# Edits to a minibinder for a ribonuclease P protein component

A phenylalanine on a target helix, close to basic side chains and a partly aromatic sheet, was the most distinctive residue of this site. The target was the ribonuclease P protein component from unclassified Elusimicrobiota, and the minibinder had 92 residues. All structures and outcomes described here were model predictions rather than experimental results.

Target sequence: MTEGLGFGPDARLLDRADFRAVFKEGKKTVGKWLILWHRAGPADRAPRLGLSVSSKVGGAVRRNRLKRLLRETFRLRRAQLAEGLSVVAYPRPGCPWTSRADAERDFLELLKRAGLLRA

Starting binder: GSVALEIDGKPVYLGAVGNYLIASTIKDNVVTVTLEKVTKEKLEEYKKLSDESYEKLSEELQDIIMDAAFEAQAESNLTVGESQTVKVKLPD

Structure prediction before any mutation:
Amino acid sequence: MTEGLGFGPDARLLDRADFRAVFKEGKKTVGKWLILWHRAGPADRAPRLGLSVSSKVGGAVRRNRLKRLLRETFRLRRAQLAEGLSVVAYPRPGCPWTSRADAERDFLELLKRAGLLRA
Amino acid sequence: GSVALEIDGKPVYLGAVGNYLIASTIKDNVVTVTLEKVTKEKLEEYKKLSDESYEKLSEELQDIIMDAAFEAQAESNLTVGESQTVKVKLPD
């Protein structure tokens, strides 16, 4: 009965335990502007996203913009992700994204490289 | 003791992708998270440390420490024996 906690209403987001599991046991895939840590999970679990956005990318407005671009990209692509995936996304300092398309390009590139897209 | 986040500073083992130990301390309203590149052998020595100290922290501190740990690991180019530190000032 933990539905309705801070992560419960949005099942697309990693909970605290998931973040820690990704850190401890996940794999890291590094791109030019984005880093993903990712961990497999049970096949009956929908993919979930976590965000780690450094203050080095800019102030609060910039950080929230990058978070929004990544959440929107994840929402639109979630059906294409490997079942059970937990992924933490970290946009790197200097990330130049100005649109969701920018974020999507970099996100899909890393997912493909890491073998995290459904066939 | 088993509480690695007190002043004596024993590392809280968080694990990490790769061969990294994560230590965290809290002093004077500053959380310090240190990522140290270690050998596989040293990592196995610390793997048995309890997560209890971390789990006893408030949810806010857990989030702060985990976020700092991801940031410390993100751009790491350490060689064995080197460390990198991220500091986060807690709100008053």

The binder's second helix initially lay across that phenylalanine, Phe23. Each candidate was made from, and compared with, the best design so far, called the working design. Edited residues below belong to the binder, and their contact partners to the target.

## Phe70Tyr, Gln73Asn

The first candidate had tyrosine in place of Phe70 and asparagine in place of Gln73, both in the second helix. Phe70 had nestled among Phe19, Val22, Phe23, Trp37 and Val88, while Gln73 hydrogen-bonded to Lys28 and Trp37.

Predicted binding increased, and both edits were kept. Tyr70 retained most of the packing and added hydrogen bonds to the backbone of Phe19 and Phe23. Asn73 still bonded to Lys28 and Trp37 and also touched Phe23. Either edit may have improved the fit.

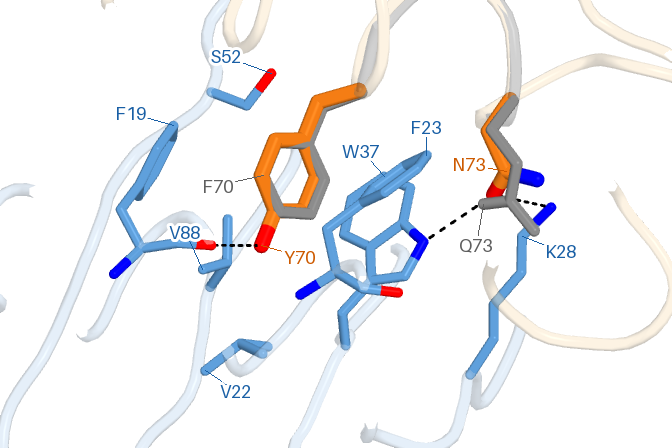
Tyr70 and Asn73 (orange) in place of Phe70 and Gln73 (gray), with target residues including Phe19, Phe23, Lys28 and Trp37 (blue). Here and below, any dashes link polar atoms that lie close in one sampled model; some don't hold up in repeat predictions, and the text doesn't count them.

## Leu5Lys, Gly15Leu, Glu44Ala, Glu59Asp

This candidate carried lysine in place of Leu5, leucine in place of Gly15, alanine in place of Glu44 and aspartate in place of Glu59. Glu59 had formed a salt bridge with Arg16, Gly15 grazed Lys24, and the others had no lasting contact.

The combination appeared favorable to predicted binding and was carried forward. Leu15, on the first strand, packed against Arg20, possibly offsetting the lost salt bridge of the shorter Asp59, which still touched Arg16. Positions 5 and 44 remained uninvolved.

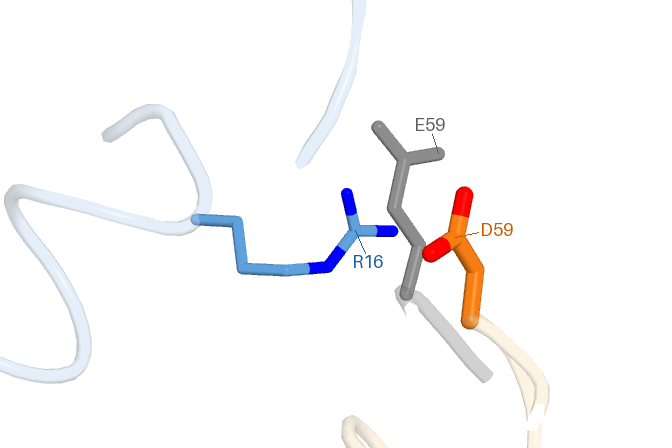
Aspartate in place of Glu59, with target Arg16.

## Asp59Lys, Met66Asn, Glu75Gln, Ser76Trp

The edits were lysine in place of Asp59, asparagine in place of Met66, glutamine in place of Glu75 and tryptophan in place of Ser76. Asp59 had touched Arg16, and Met66 covered Phe19, Arg20 and Phe23. In the loop, Glu75 paired with Arg92 and Ser76's backbone bonded to Lys28.

With these edits, modelled binding was far weaker, and they were dropped. Lys59 put positive charge beside Arg16, Asn66 missed Phe23, Gln75 traded its salt bridge for a hydrogen bond to Lys56, and Trp76 found no steady partner. Charge repulsion and lost packing probably both contributed.

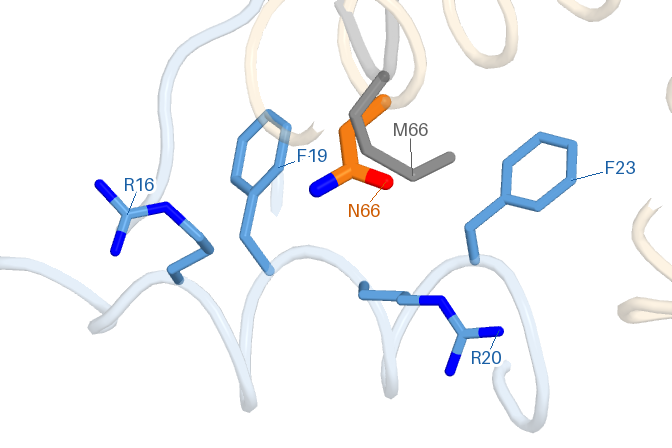
Asparagine in place of Met66, with target Arg16, Phe19, Arg20 and Phe23.

## Tyr20Arg, Tyr70Arg

Arginine was introduced in place of both Tyr20, which rested on Phe23 from the second strand, and Tyr70, which filled the aromatic pocket.

The pair greatly reduced predicted affinity and was discarded. Arg20 of the binder lost contact. Arg70 bonded to Ser52 but gave up Val88 and the bonds to the target backbone. A flexible cation probably suited this largely nonpolar pocket poorly.

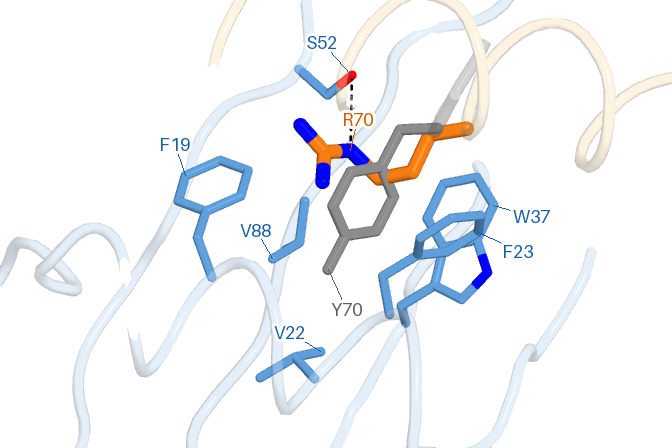
Arginine in place of Tyr70, with target Phe19, Phe23, Trp37, Ser52 and Val88.

## Gly18Asn, Glu60Ser

Asparagine in place of Gly18, a loop residue that brushed Lys24, came with serine in place of Glu60, which had no steady partner.

The target was expected to be held much more weakly, so neither was adopted. Asn18 touched Lys24 and bonded to the Gly26 backbone, while binder Asp59 lost Arg16. The contacts did not readily explain so large a decline.

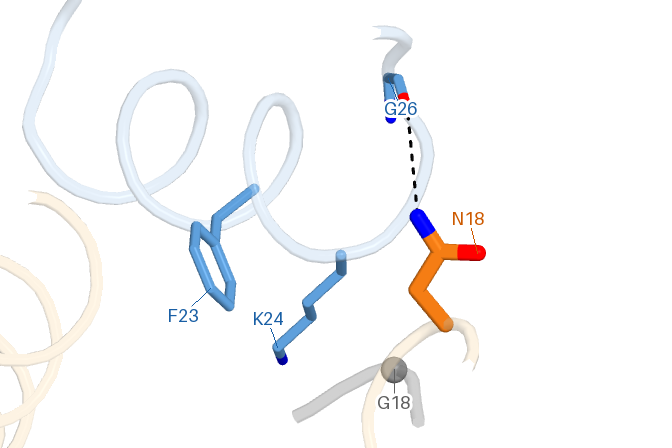
Asparagine in place of Gly18, with target Phe23, Lys24 and Gly26.

## Val17Phe, Leu35Phe, Asn73Ser, Ala74Leu

This candidate had phenylalanine in place of both Val17 and Leu35, serine in place of Asn73 and leucine in place of Ala74. The first three had all touched Phe23, Asn73 also bonded to Trp37, and Ala74 lay against Trp37 and Tyr90.

Predicted affinity sank far below that of the working design, which was retained. The candidate could not be placed reliably on the target. Enlarging several side chains may have crowded the interface.

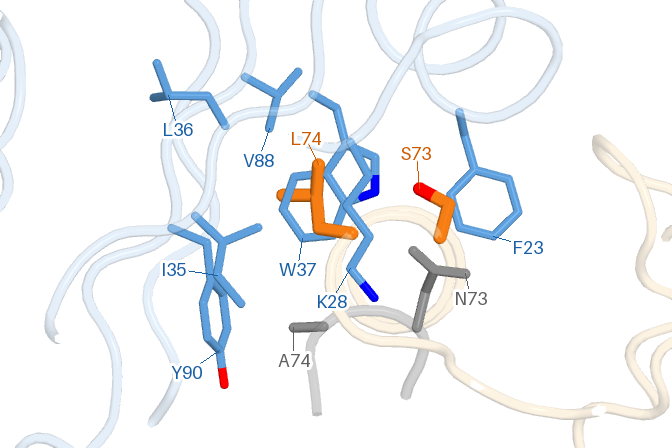
Leucine in place of Ala74 and serine in place of Asn73, overlaid on the earlier pose near target Phe23, Lys28, Trp37 and Tyr90.

## Leu15Val, Ala74Phe

Valine in place of Leu15, which touched Arg20, accompanied phenylalanine in place of Ala74, whose methyl group met Trp37 and Tyr90.

The computed change in binding was a large decrease, and the pair was rejected. No dependable pose emerged. A phenyl ring may have been too large for position 74, although its effect was not isolated.

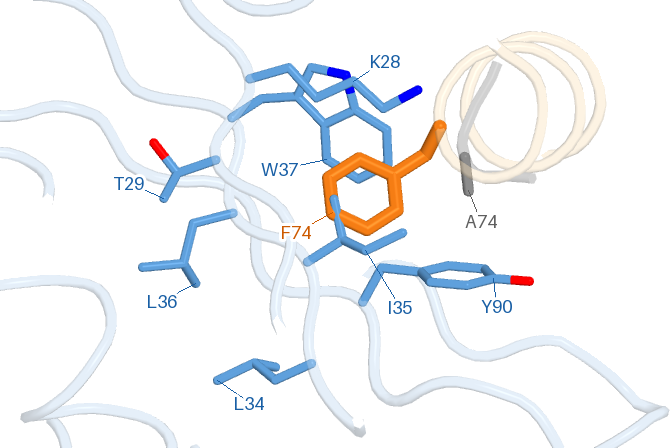
Phenylalanine in place of Ala74, overlaid on the earlier pose near target Lys28, Ile35, Trp37 and Tyr90.

## Tyr54Trp

The sole edit was tryptophan in place of Tyr54, a first-helix residue lying against Arg20.

It proved favorable to predicted binding and joined the working design. Trp54 kept the same partner, and binder Asp63 gained packing against Arg16. The broader, electron-rich indole plausibly offered arginine a better surface for cation–π interaction.

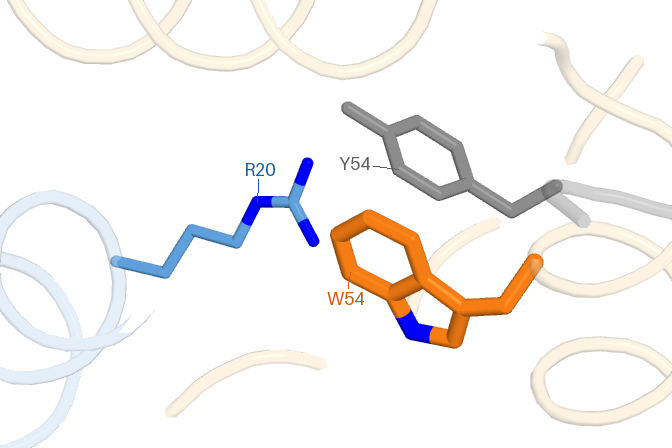
Tryptophan in place of Tyr54, with target Arg20.

## Glu60Arg, Asp63Leu, Glu71Ala, Glu75Lys

The edits were arginine in place of Glu60, leucine in place of Asp63, alanine in place of Glu71 and lysine in place of Glu75. Glu60 had no regular contact, while the others formed salt bridges with Arg16, Lys56 and Arg92, respectively.

Modelled binding was much weaker, and the set was abandoned. The binding mode became uncertain, probably because removing acids and adding bases spoiled the charge match with this basic surface.

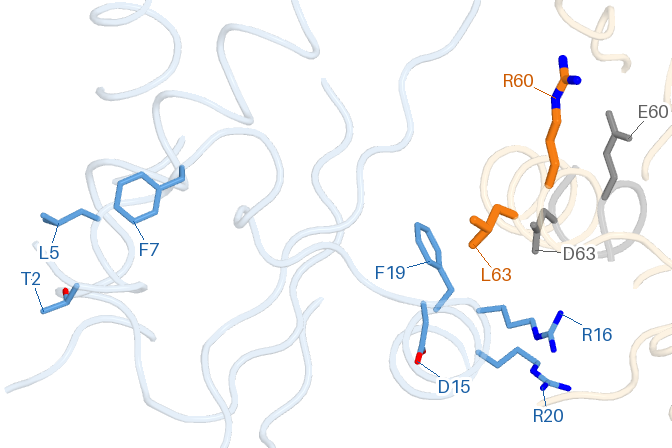
Leucine in place of Asp63 and arginine in place of Glu60, near target Leu5, Phe7 and Arg16.

## Val17Glu

Glutamate was tested in place of Val17, which packed against Phe23 and Lys24 from the first strand.

The substitution reduced predicted affinity and was not kept. Glu17 made a backbone hydrogen bond with Lys24 but lay against Glu25 instead of Phe23. Nonpolar contact seemed more useful here than added negative charge.

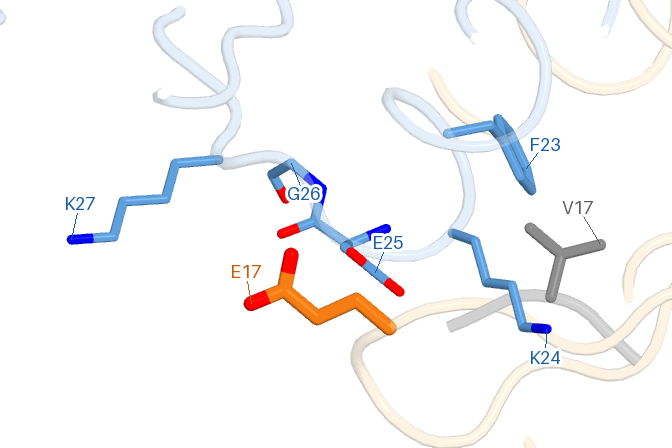
Glutamate in place of Val17, with the earlier binder overlaid on the new pose near target Phe23, Lys24 and Glu25.

## Tyr20Ser, Asp63Gln

This candidate had serine in place of Tyr20, a partner of Phe23, and glutamine in place of Asp63, which paired with Arg16 and touched Leu5 and Phe7.

A looser hold on the target was predicted, and the working design stood. Ser20 scarcely reached Phe23, and the neutral Gln63 exchanged its former contacts for Phe19. Either loss could have been responsible.

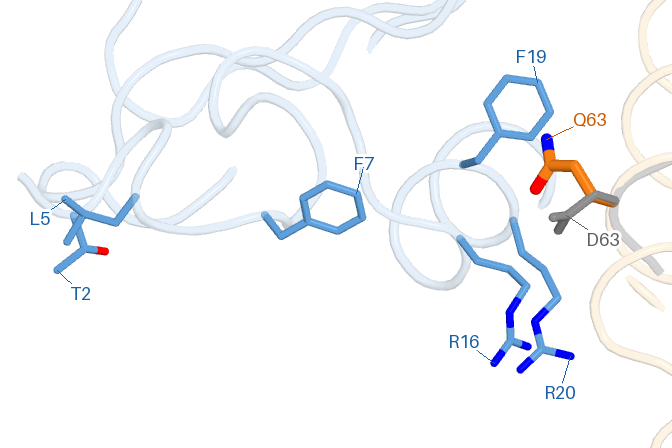
Glutamine in place of Asp63, with target Leu5, Phe7, Arg16 and Phe19.

## Gly18Gln, Tyr70Ile

Glutamine in place of Gly18, at the edge of Lys24, was combined with isoleucine in place of the pocket residue Tyr70.

Expected affinity fell well below the working design's, and both were dropped. Gln18 bonded to the Gly26 backbone. Ile70 still touched the pocket's aromatic residues but lost Val22, Val88 and the backbone hydrogen bonds, suggesting that hydrophobicity alone was insufficient.

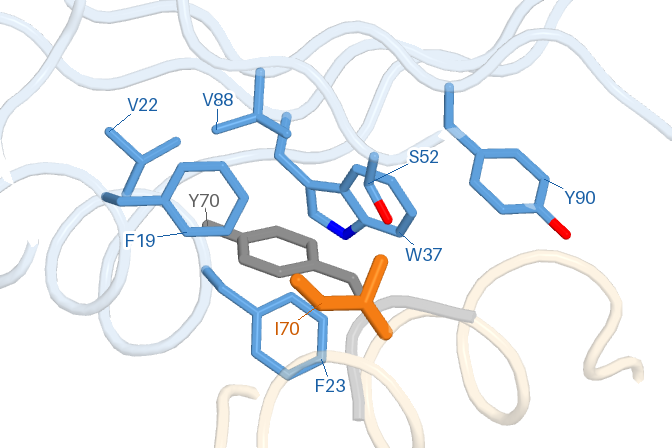
Isoleucine in place of Tyr70, with target Phe19, Val22, Phe23, Trp37 and Val88.

## Tyr70Ala

Alanine in place of Tyr70 removed the ring and the hydroxyl that bonded to the backbone of Phe19 and Phe23.

Predicted binding decreased sharply, so tyrosine stayed. Ala70 reached only Phe19 and Trp37, and binder Asn73 lost its bond to Trp37. This isolated edit supported a role for Tyr70 as an anchor.

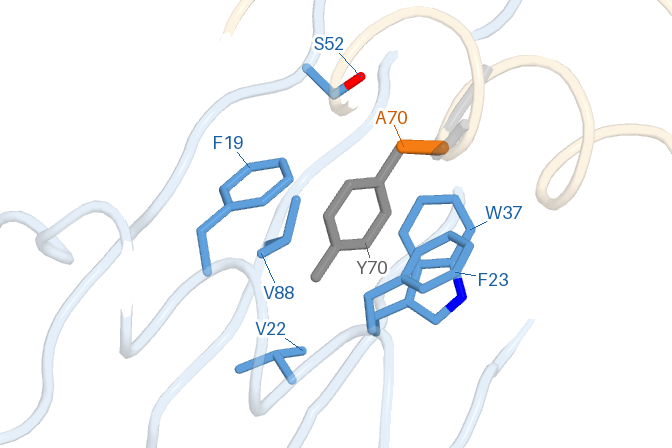
Alanine in place of Tyr70, with target Phe19, Val22, Phe23, Trp37 and Val88.

## Ile22Phe, Glu60Asn, Met66Leu, Asn73Asp

The candidate carried phenylalanine in place of Ile22, asparagine in place of Glu60, leucine in place of Met66 and aspartate in place of Asn73. Ile22 had grazed Phe23, Met66 and Asn73 packed against it, and Glu60 was unpartnered.

The set appeared strongly unfavorable to predicted binding and was rejected. Phe22 reached Phe23 and Asp73 gained a salt bridge with Lys28, but binder Leu66, Tyr20 and Leu35 all lost Phe23. Disturbed packing may have outweighed the new ion pair.

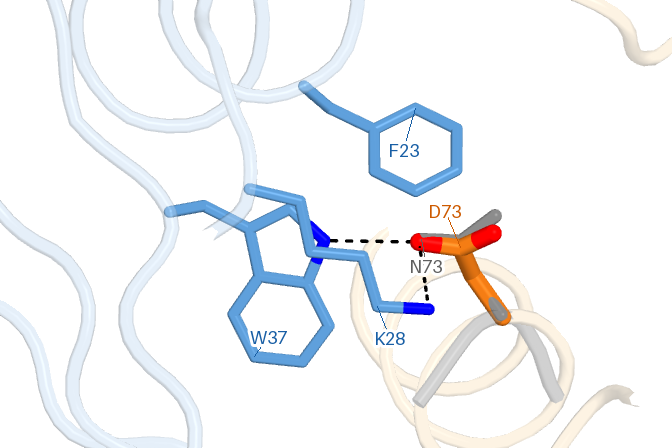
Aspartate in place of Asn73, with target Phe23, Lys28 and Trp37.

## Asp67Asn

Asparagine was examined in place of Asp67, a second-helix residue that touched Leu5 and hydrogen-bonded to Ser52.

Modelled binding was about the same, and aspartate was retained. Asn67 touched Phe19 instead, implying that this charge and the Ser52 bond were dispensable.

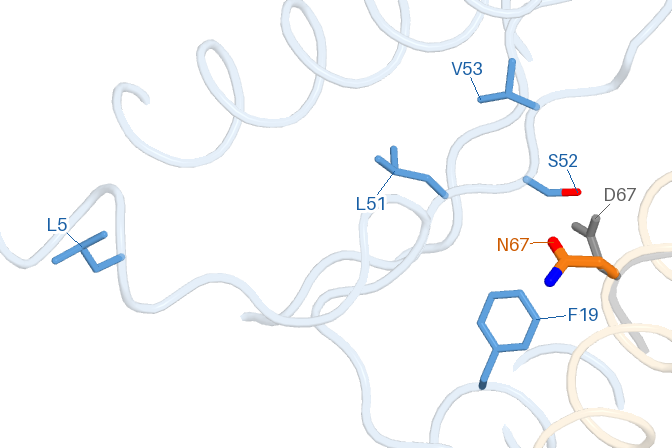
Asparagine in place of Asp67, with target Leu5, Phe19 and Ser52.

## Gly18Asn, Val80Pro

Asparagine in place of Gly18, beside Lys24, was now paired with proline in place of Val80, a loop residue without steady contacts.

The pair lowered predicted affinity and was set aside. Asn18 touched Lys24 and bonded to the backbone of Phe23 and Gly26, while Pro80 gained nothing. Glycine may have permitted a loop shape that other residues strained, though it was never replaced alone.

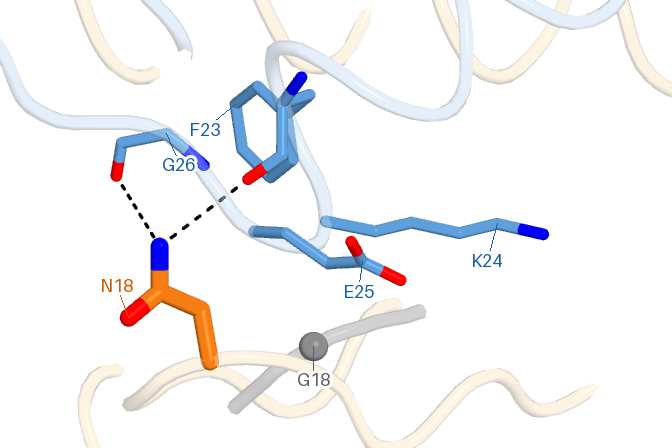
Asparagine in place of Gly18, with target Phe23, Lys24, Glu25 and Gly26.

## Val17Ile, Gln62Leu, Asp67Ser, Ala74Leu

The edits were isoleucine in place of Val17, leucine in place of both Gln62 and Ala74, and serine in place of Asp67. Val17 had touched Phe23 and Lys24, Gln62 skimmed Arg20, Asp67 bonded to Ser52, and Ala74 met Trp37 and Tyr90.

The target was predicted to be held far more weakly, and none was adopted. Ile17 gained Arg20, Leu62 Arg16, Ser67 Val53 and Leu74 Ile35. However, binder Asn73 lost its bond to Trp37 and Glu75 its salt bridge, perhaps because Leu74 displaced the helix end.

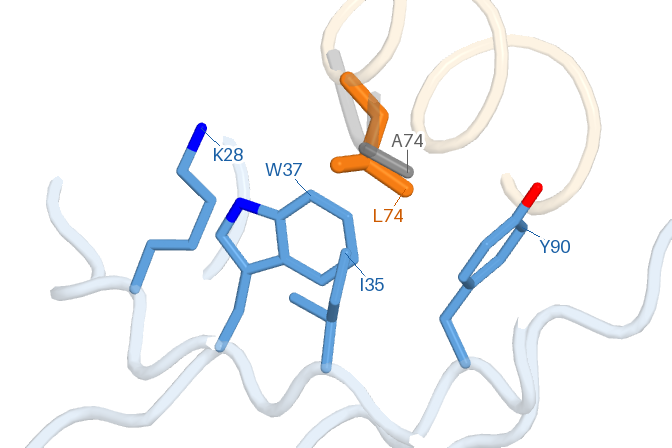
Leucine in place of Ala74, with target Lys28, Ile35, Trp37 and Tyr90.

## Ala69Gly

Glycine was introduced in place of Ala69, whose methyl group met Phe23 from the second helix.

Predicted affinity slipped below the working design's, and alanine was kept. Gly69 hardly contacted Phe23 and may also have destabilized the helix.

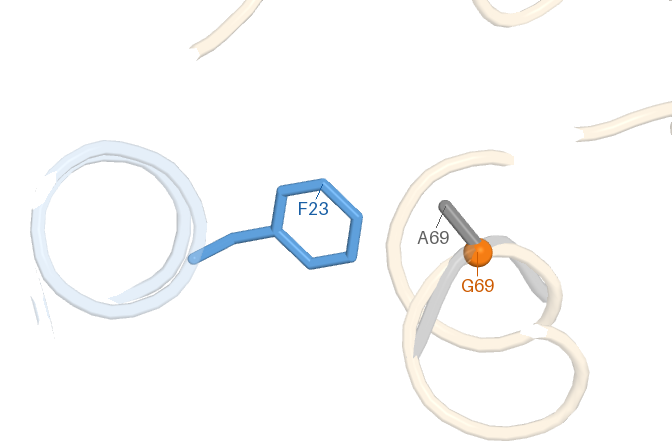
Glycine in place of Ala69, with target Phe23.

## Ala69Met

Methionine in place of Ala69 put a longer side chain at the same contact with Phe23.

Computed binding decreased, and the edit was not retained. Met69 touched Phe23, but binder Met66 lost that contact and met Arg16. Together with the glycine result, this suggested room for about a methyl group.

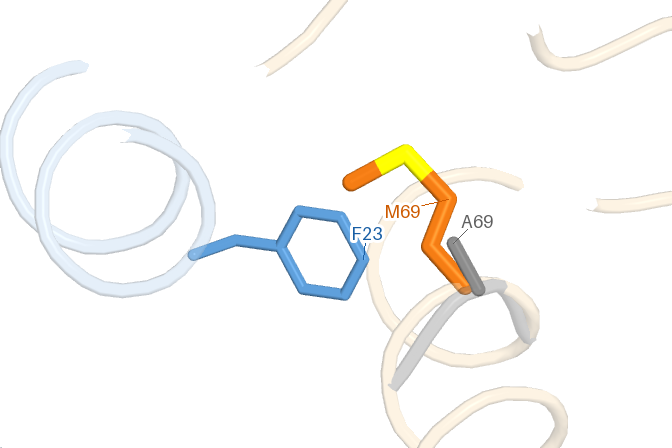
Methionine in place of Ala69, with target Phe23.

## The final design and what the predictions favored

The best design was the one obtained with tryptophan in place of Tyr54. It also carried Lys5, Leu15, Ala44, Asp59, Tyr70 and Asn73. Its predicted binding far exceeded that of the starting binder, and its interface was modelled with confidence.

Final binder: GSVAKEIDGKPVYLLAVGNYLIASTIKDNVVTVTLEKVTKEKLAEYKKLSDESWEKLSDELQDIIMDAAYEANAESNLTVGESQTVKVKLPD

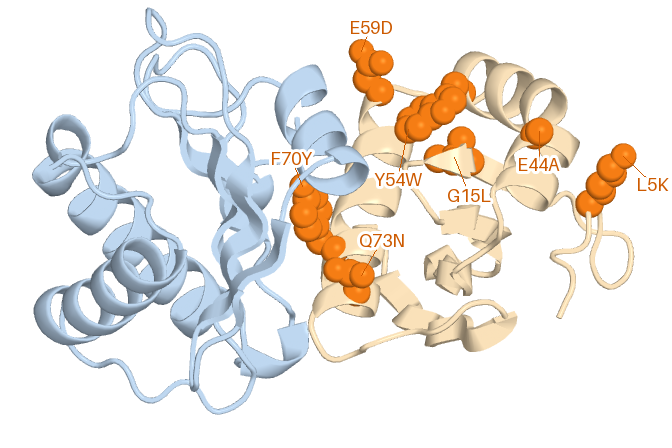
The final complex, with the target pale blue, the binder pale orange and side chains differing from the start as orange spheres.

The predictions favored tyrosine at binder position 70, filling the pocket lined by target Phe19, Phe23 and Trp37 and bonding to its backbone. Target Phe23 was best enclosed by the nonpolar surfaces of binder Val17, Tyr20, Leu35, Met66 and Ala69, with Asn73 bonding to Trp37 nearby. Tryptophan at position 54 suited target Arg20. Acids at 63, 71 and 75 matched target Arg16, Lys56 and Arg92, although they were altered only alongside other edits.

The predictions disfavored losing the ring at 70, placing an acid at 17, and shrinking or enlarging Ala69. Less directly, they argued against bulk at 74, replacing Gly18 and adding positive charge opposite the target's basic residues.